Refining a minibinder against an ABM domain protein from Vibrio nereis

The surface covered by this binder lay across two helices of an ABM domain-containing protein from Vibrio nereis and extended onto a neighbouring loop and strand. It had a hydrophobic centre, with acidic and polar side chains around the rim. The binder was a 63-residue protein of three helices. All structures and binding outcomes described here came from computational prediction, and none was measured.

Target sequence: MVEMSSGLIKLKKGSEQAVANWKEVMSSRSDEVHDSMCAEEVHIESWFEIEVNGDTYLQWYMSADSIDKAVEIFHQSTKPIDKFHLEFLNEVAEEGVIVAKPIMNFIQ

Starting binder sequence: DRVRRYLDAFQEKFREMVKDGAPEKDFKSLYFFVTLYHGMHPDSPSAEGYKALAERIKAELER

Backbone model:
Amino acid sequence: MVEMSSGLIKLKKGSEQAVANWKEVMSSRSDEVHDSMCAEEVHIESWFEIEVNGDTYLQWYMSADSIDKAVEIFHQSTKPIDKFHLEFLNEVAEEGVIVAKPIMNFIQ
Amino acid sequence: DRVRRYLDAFQEKFREMVKDGAPEKDFKSLYFFVTLYHGMHPDSPSAEGYKALAERIKAELER
């Protein structure tokens, strides 16, 4: 059984360089990203940038065996890539996260 | 109930962090996870507890 999660993180004004750096680091260390996803039993992790009325948000989409378990593993992780990821999110987030309510999940 | 147990653990961690004078980055990290867990479980009987804790952490970040 596969679960999903999506949500928004409102970016502080002036976060463009931090976002660019994050994209570069995650892409260049993709082996570490995949190792982290394996530990979390995450199958898909997608990130989007969206602008609404002049505000910019990062949006995640995640598919995992258990979202609760994946978040718990991420929270407890000491992997350098996970620490980098969390530090980036904490730095650029203007406020806390906004979590979408899952409604329908069609998987072929 | 697992959602309530997580809230209790977050509250304990917050009290320890205030007592010990934890760095700002630790409060930012706690705030991220508390708001995440709150959003993941909006219908939980614990939801008001998560909201109240998030507000207390935000107050610490604004000191």

At the start, the binder's second helix laid F32, F33, L36, Y37 and M40 over a patch that included the target's W60, I67, V71, F74, L86, L89 and V97. Its first helix reached the target's D68, E72 and H75. Each step applied a few edits to the parent sequence, meaning the best design so far, and was judged against it. Edits always refer to the binder, residues numbered above 63 always belong to the target, and lower-numbered target residues are identified as such.

The first step combined Y6R, K28Q and F32N, and the modelled interface deteriorated. In the first helix, R6 replaced a hydrogen bond to E72 with salt bridges to D68 and E72. In the second, Q28 still rested on N90 and no longer put a positive charge beside the target's K12. Both looked chemically reasonable, but N32 gave up the phenyl ring's packing on L86, L89 and V97 for a hydrogen bond to N90. That loss of hydrophobic cover probably outweighed any gain, and the edits were dropped.

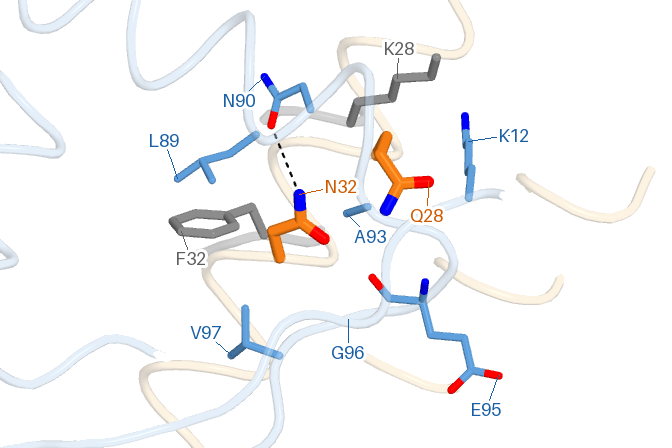
F32N and K28Q are shown near the target's K12, L89, N90 and V97, with old side chains gray, new ones orange and target residues blue. Only one of the repeated predictions is pictured each time, with dashes for its possible hydrogen bonds; the text goes by what most predictions agree on, which may be fewer bonds.

With A9Q and Y31R, the modelled interface improved. Position 9, in the first helix, had no lasting contact with the target in either form. In the second helix, Y31 had rested on G96, whereas R31 lay along both E95 and G96. A long, positive side chain plausibly suited this acidic loop, although no salt bridge appeared and its effect could not be separated from that of Q9. Both edits entered the parent sequence.

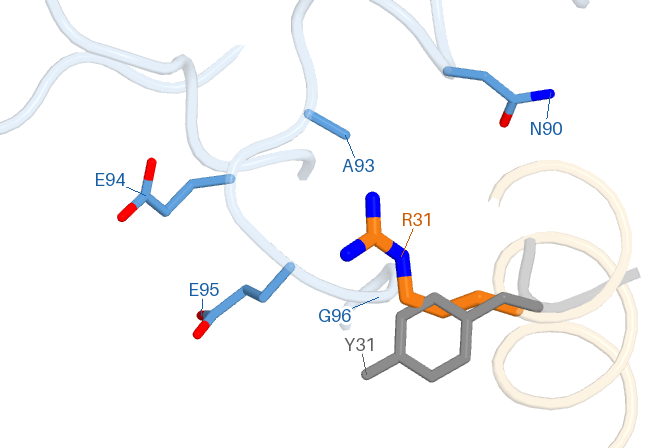
Y31R is shown beside the target's A93, E94, E95 and G96.

R31E and L36M came next, and the modelled interface deteriorated sharply. The binder could not be placed reliably, so there were no new contacts to read. E31 may have been repelled by the acidic loop around E95, while a flexible methionine may have fitted less well where L36 had met the target's W60, V71 and V97. Neither edit was kept.

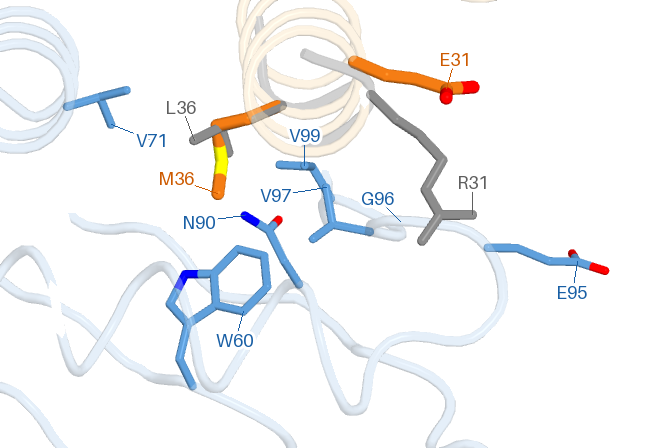
L36M and R31E are shown with the target's W60, V71, E95 and V97.

The modelled interface also deteriorated under Y6M, D26E and R31Y, which were discarded. Y6 had packed against E72 and hydrogen-bonded to it, but M6 found no consistent partner in this design. Position 26, in the second helix, stayed clear of the target. Y31 covered E95 and G96 as arginine had, but without the complementary charge. Either loss could have contributed.

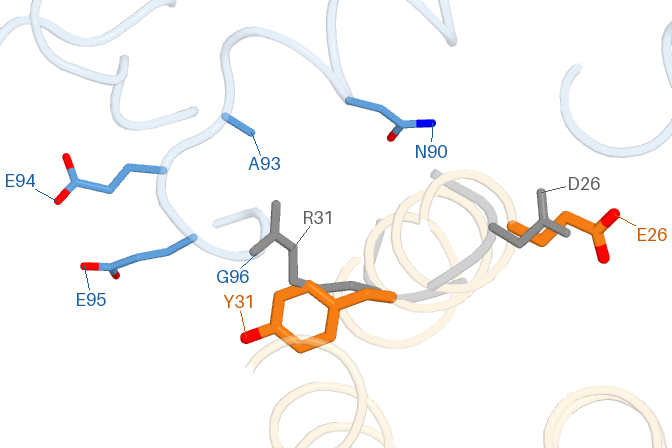
R31Y and D26E are shown, with the target's E94, E95 and G96 drawn.

A step carrying K28Q, L36Y and M40A made the modelled interface deteriorate, leaving the parent sequence unchanged. Q28 kept its contact with N90. The larger Y36 left the target's W60 and V97 for I67 and a hydrogen bond to D68, while staying on V71. A40 only grazed the surface where methionine had covered I67, D68 and V71, and the binder's F32 came off L86. New contacts from Y37 to D68 apparently did not make up for the disturbed hydrophobic packing.

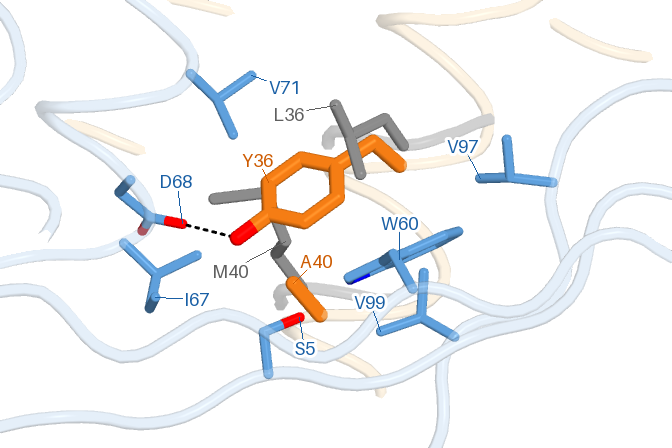
L36Y and M40A are shown among the target's W60, I67, D68, V71 and V97.

After Y6N, F32Y and F33L, the modelled interface deteriorated greatly, and no dependable binding arrangement emerged. In the parent sequence, F32 had sat against F74, L86, L89 and V97, and F33 against F74, H75 and L86. Adding a hydroxyl to one ring and replacing the other with a smaller side chain may have spoiled that fit, and asparagine may have been too short to reach E72. The edits were set aside.

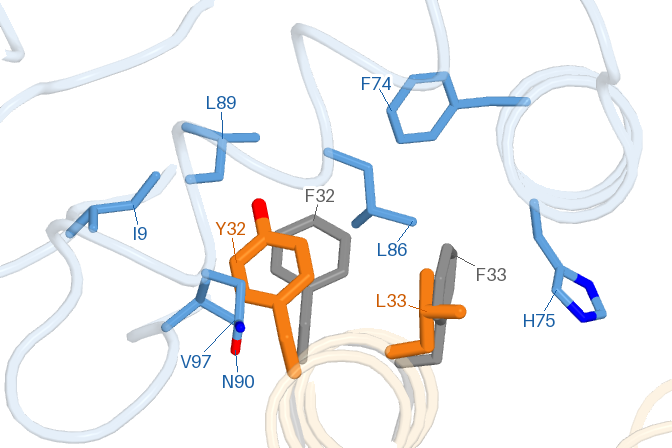
F32Y and F33L are shown with the target's F74, H75, L86, L89 and V97.

S29N, L36F and G39A, all in the second helix, produced a large deterioration in the modelled interface and were not retained. N29 gained packing on L86 and a hydrogen bond to N90, A39 settled onto V99, and new salt bridges joined K25 to E87 and R31 to E95. However, F36 traded V97 for V99, K28 left N90 and R31 left G96. The contacts did not clearly explain so large a decline, though the added bulk may have kept the helix from seating well.

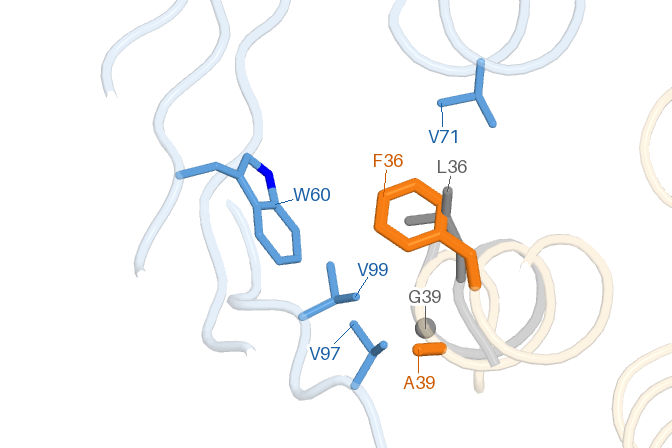
L36F and G39A are shown against the target's W60, V71, V97 and V99.

When R31F, F32E and T35E were applied, the modelled interface deteriorated severely, with no trustworthy placement of the binder. The edits removed the positive charge beside E95, put a carboxylate in place of a ring at the hydrophobic centre, and replaced the threonine that had hydrogen-bonded to the backbone of V97. Burying charge is costly, and the nearby acidic loop probably added repulsion. The parent sequence stood.

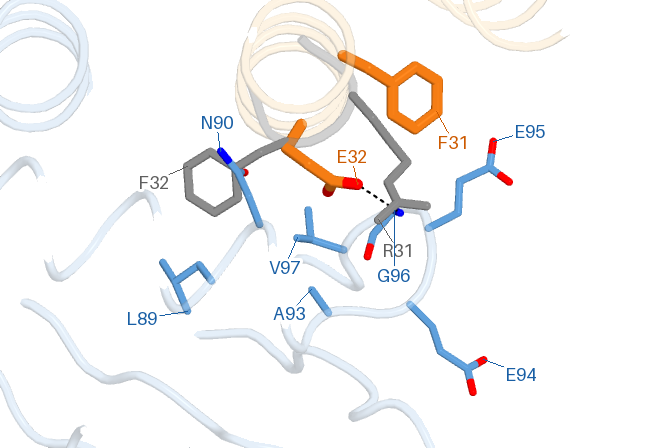
F32E and R31F are shown near the target's L89, E95, G96 and V97.

The pair F33Y and H41D likewise caused a steep deterioration in the modelled interface and was dropped. The binder's position was too uncertain to assign contacts. H41, in the loop after the second helix, had hydrogen-bonded to D68, so aspartate there would probably have set two negative charges together. The hydroxyl of Y33 may also have lacked room among F74, H75 and L86.

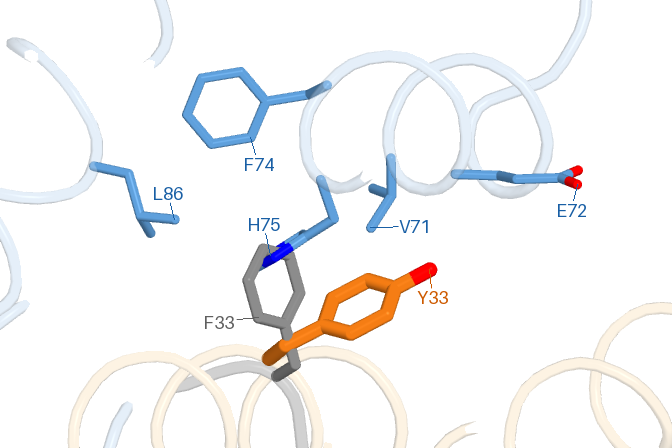
F33Y is shown with the target's V71, F74, H75 and L86.

Y6M, Y37M and H41N followed, and the modelled interface improved. M6 gave up tyrosine's hydrogen bond but this time packed on V71 as well as E72. M37 stayed on V71, and the neutral N41 preserved the hydrogen bond to D68. Elsewhere in the binder, R5 formed a salt bridge with E72, R2 reached K69 and F33 gained V71. Replacing two bulky tyrosines may have let the helices settle together around V71, which would explain why M6 had found no partner while Y37 remained. All three edits joined the parent sequence.

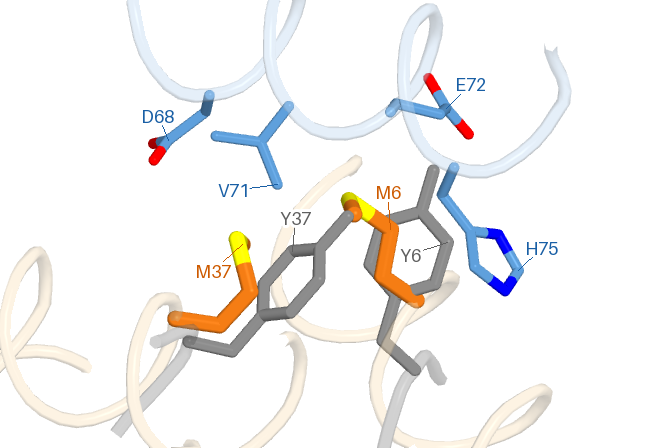
Y6M and Y37M are shown around the target's D68, V71, E72 and H75.

With R5K, F33E and M37L, the modelled interface deteriorated markedly. K5 lost the salt bridge to E72, and E33 only brushed H75, L86 and N90, where phenylalanine had covered V71, F74, H75 and L86. L37 held V71 and added H75, but the binder shifted and M6 came off V71. A charge in place of a central ring seemed the likeliest cause, and none of the edits was carried forward.

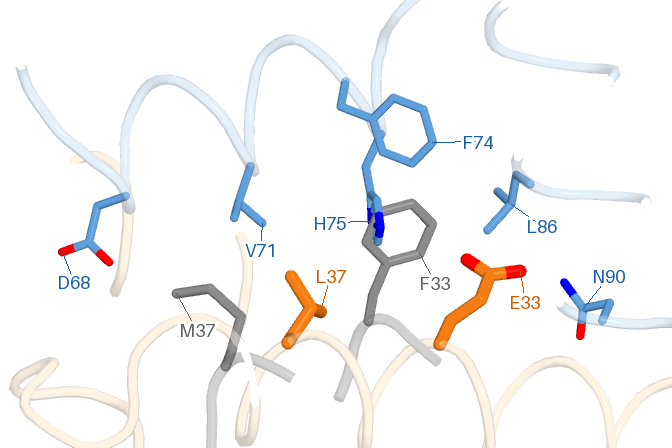
F33E and M37L are shown with the target's V71, F74, H75 and L86.

The modelled interface improved with K13E, M40L and I57V. In the first helix, K13 had made no lasting contact, whereas E13 hydrogen-bonded to H75. L40 kept I67 and exchanged D68 and V71 for V99, giving it wholly hydrophobic partners. Position 57, in the third helix, remained away from the target, and R31 gained a hydrogen bond to the backbone of A93. The gain may have been shared among these changes, and all three edits passed into the parent sequence.

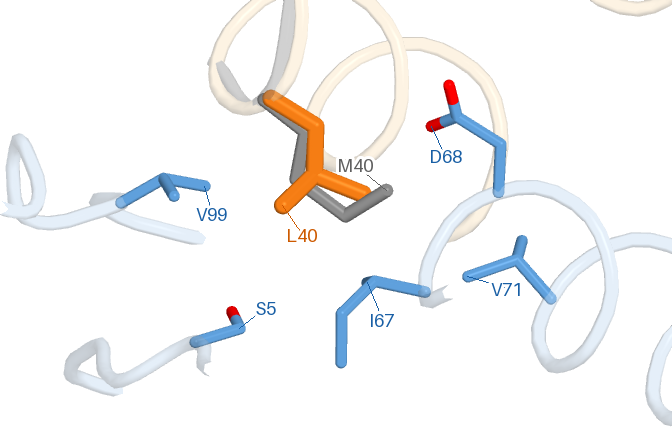
M40L is shown among the target's I67, D68, V71 and V99.

R2E, E13Q and K28Q together made the modelled interface deteriorate and were discarded. R2 had lain across D68, K69 and E72, forming a salt bridge with E72, whereas E2 brought a negative charge up against D68. Q13 kept only a glancing contact with H75. Q28 again removed the like-charge pairing with the target's K12, but any benefit was probably smaller than the cost of reversing the charge at position 2.

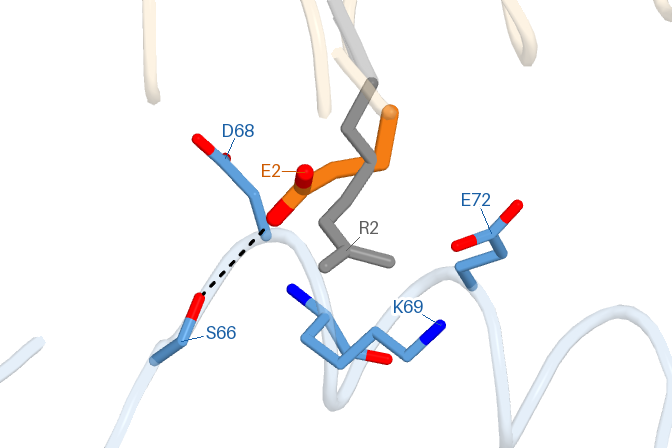
R2E is shown beside the target's D68, K69 and E72.

Under F10A, K25R and R31Y, the modelled interface deteriorated, so the parent sequence was retained. In the first helix, A10 could not reach H75 as phenylalanine had, and position 25 stayed marginal. Y31 lost the hydrogen bond to the backbone of A93 and only skimmed E95 and G96. Both F32 and F33 also came away from F74, suggesting that edits at the rim had loosened the centre.

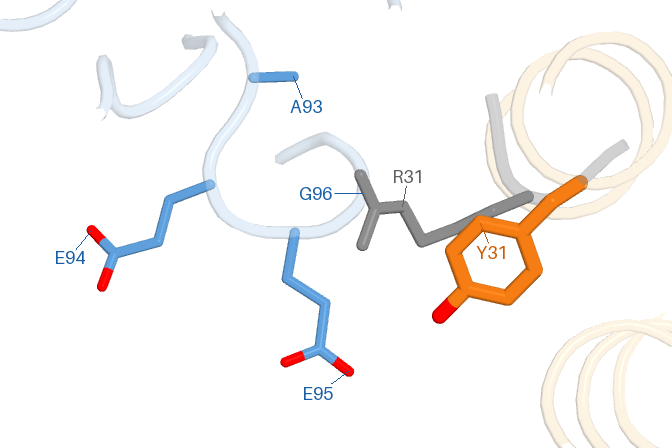
R31Y is shown with the target's A93, E94, E95 and G96.

F32G with F33L brought a large deterioration in the modelled interface and was not kept. Lacking a side chain, G32 lost the packing on F74, L86, L89 and V97, and glycine also tends to destabilize helices. L33 held F74, H75 and L86 but not V71. The hydrogen bonds from R31 and T35 to the target's backbone disappeared too, which suggested that they had relied on the hydrophobic packing beside them.

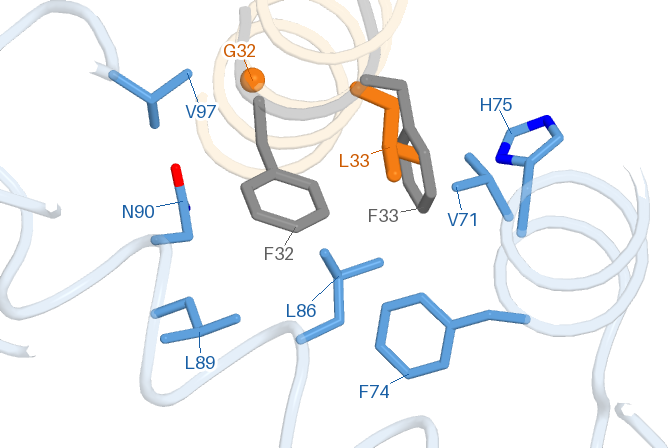
F33L and F32G are shown against the target's V71, F74, L86, L89 and V97.

For R2Y and F33Q, the modelled interface deteriorated heavily, and the binder had no reliable position. Tyrosine could not supply the charge that R2 had paired with E72, and glutamine put a polar amide where F33 had met V71, F74, H75 and L86. Either change could have been responsible, and both were dropped.

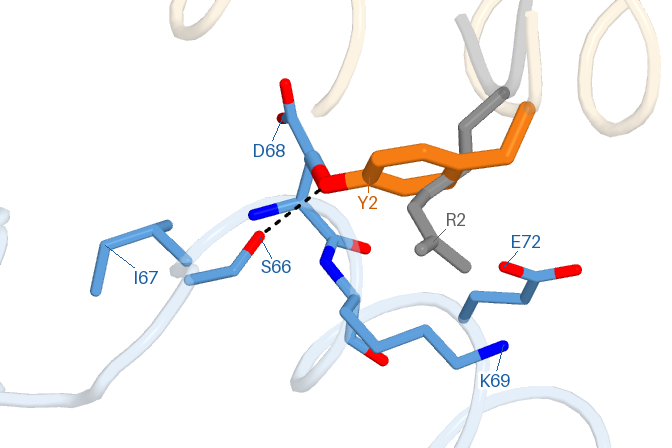
R2Y is shown near the target's D68, K69 and E72.

The combination of M6K, R31Y and N41H led to a major deterioration in the modelled interface and was left behind. K6 abandoned V71 for a salt bridge with E72 and a hydrogen bond to H75, while R2 and R5 both lost their salt bridges to E72 and R2 turned to D68. The lysine therefore seemed to compete for a partner already in use. Y31 lost the hydrogen bond to A93, whereas H41 kept the one to D68.

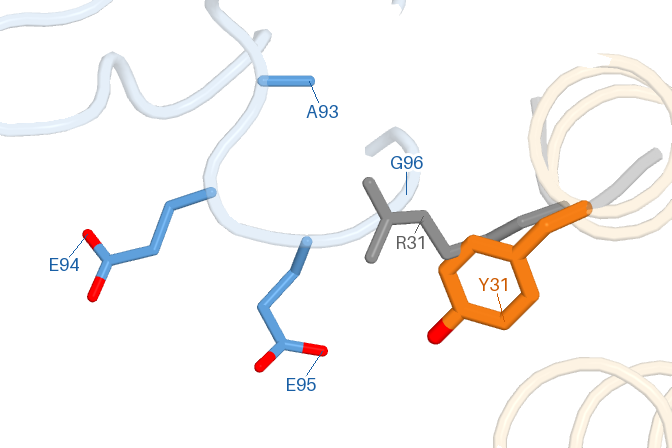
R31Y is shown beside the target's A93, E95 and G96.

E13Q, R31A and F33L made the modelled interface deteriorate, and the parent sequence stayed as it was. Here Q13 preserved the hydrogen bond to H75, so that bond did not require a charge. A31 lost touch with the loop, and L33 kept F74 and H75 but not V71 or L86. F32 also left F74, and T35 lost its bond to V97. The smaller side chains at 31 and 33 were the more likely causes.

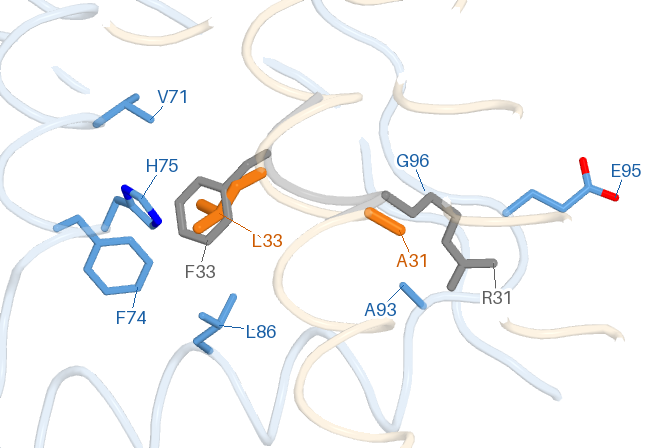
F33L and R31A are shown with the target's V71, F74, H75, L86 and E95.

With R2K and F32D, the modelled interface deteriorated substantially, and neither edit was kept. K2 touched D68 and hydrogen-bonded to S66 but lost the salt bridge to E72. D32 merely grazed N90, leaving the hydrophobic site of F32 unfilled, and the nearby K28, R31 and T35 all lost contacts. Removing the ring probably did most of the damage.

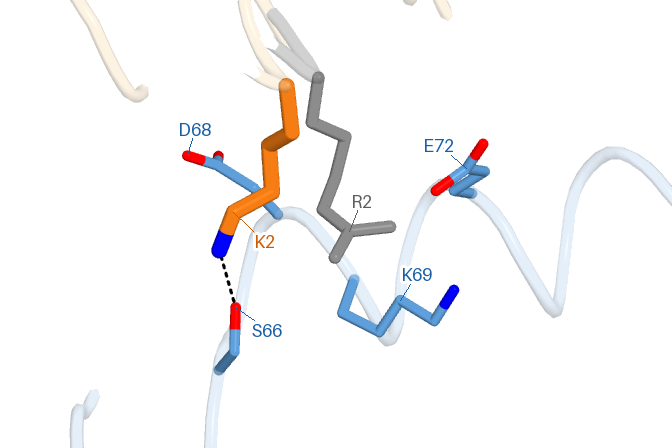
R2K is shown with the target's S66, D68, K69 and E72.

The best design overall was the parent sequence carrying Y6M, A9Q, K13E, Y31R, Y37M, M40L, H41N and I57V. Its modelled interface was confidently predicted and greatly improved over the start.

Final binder sequence: DRVRRMLDQFQEEFREMVKDGAPEKDFKSLRFFVTLMHGLNPDSPSAEGYKALAERVKAELER

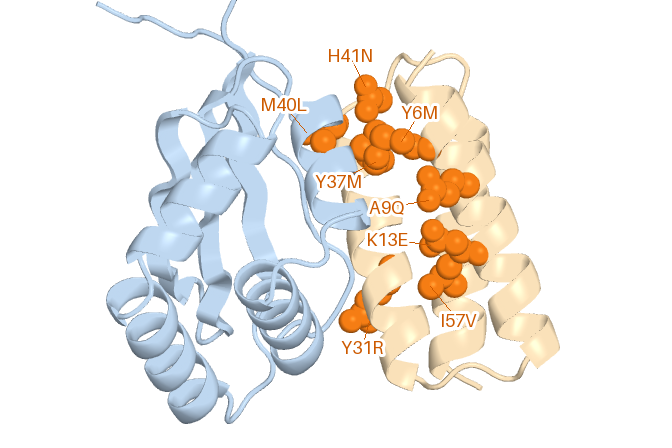
The final complex is shown with the target pale blue, the binder pale orange and the side chains that differ from the start as orange spheres.

Because edits always came in groups, the lessons for single positions remained inferences. Above all, the predictions favoured a closely fitted hydrophobic centre: binder F32 against the target's F74, L86, L89 and V97, F33 against V71, F74, H75 and L86, and L36 against the target's W60, V71 and V97. Every step that altered one of these three deteriorated, even with conservative replacements. Around them, the predictions favoured methionines at 6 and 37 together on V71, leucine at 40 on I67 and V99, and F10 on H75.

At the rim, they favoured arginines at 2 and 5 facing E72, arginine at 31 along the loop from A93 to G96, and hydrogen bonds from E13 to H75, T35 to the backbone of V97 and N41 to D68. They disfavoured acidic side chains near D68 or E95, polar or small residues in the centre, extra bulk at 36, and new polar contacts obtained at the expense of hydrophobic packing.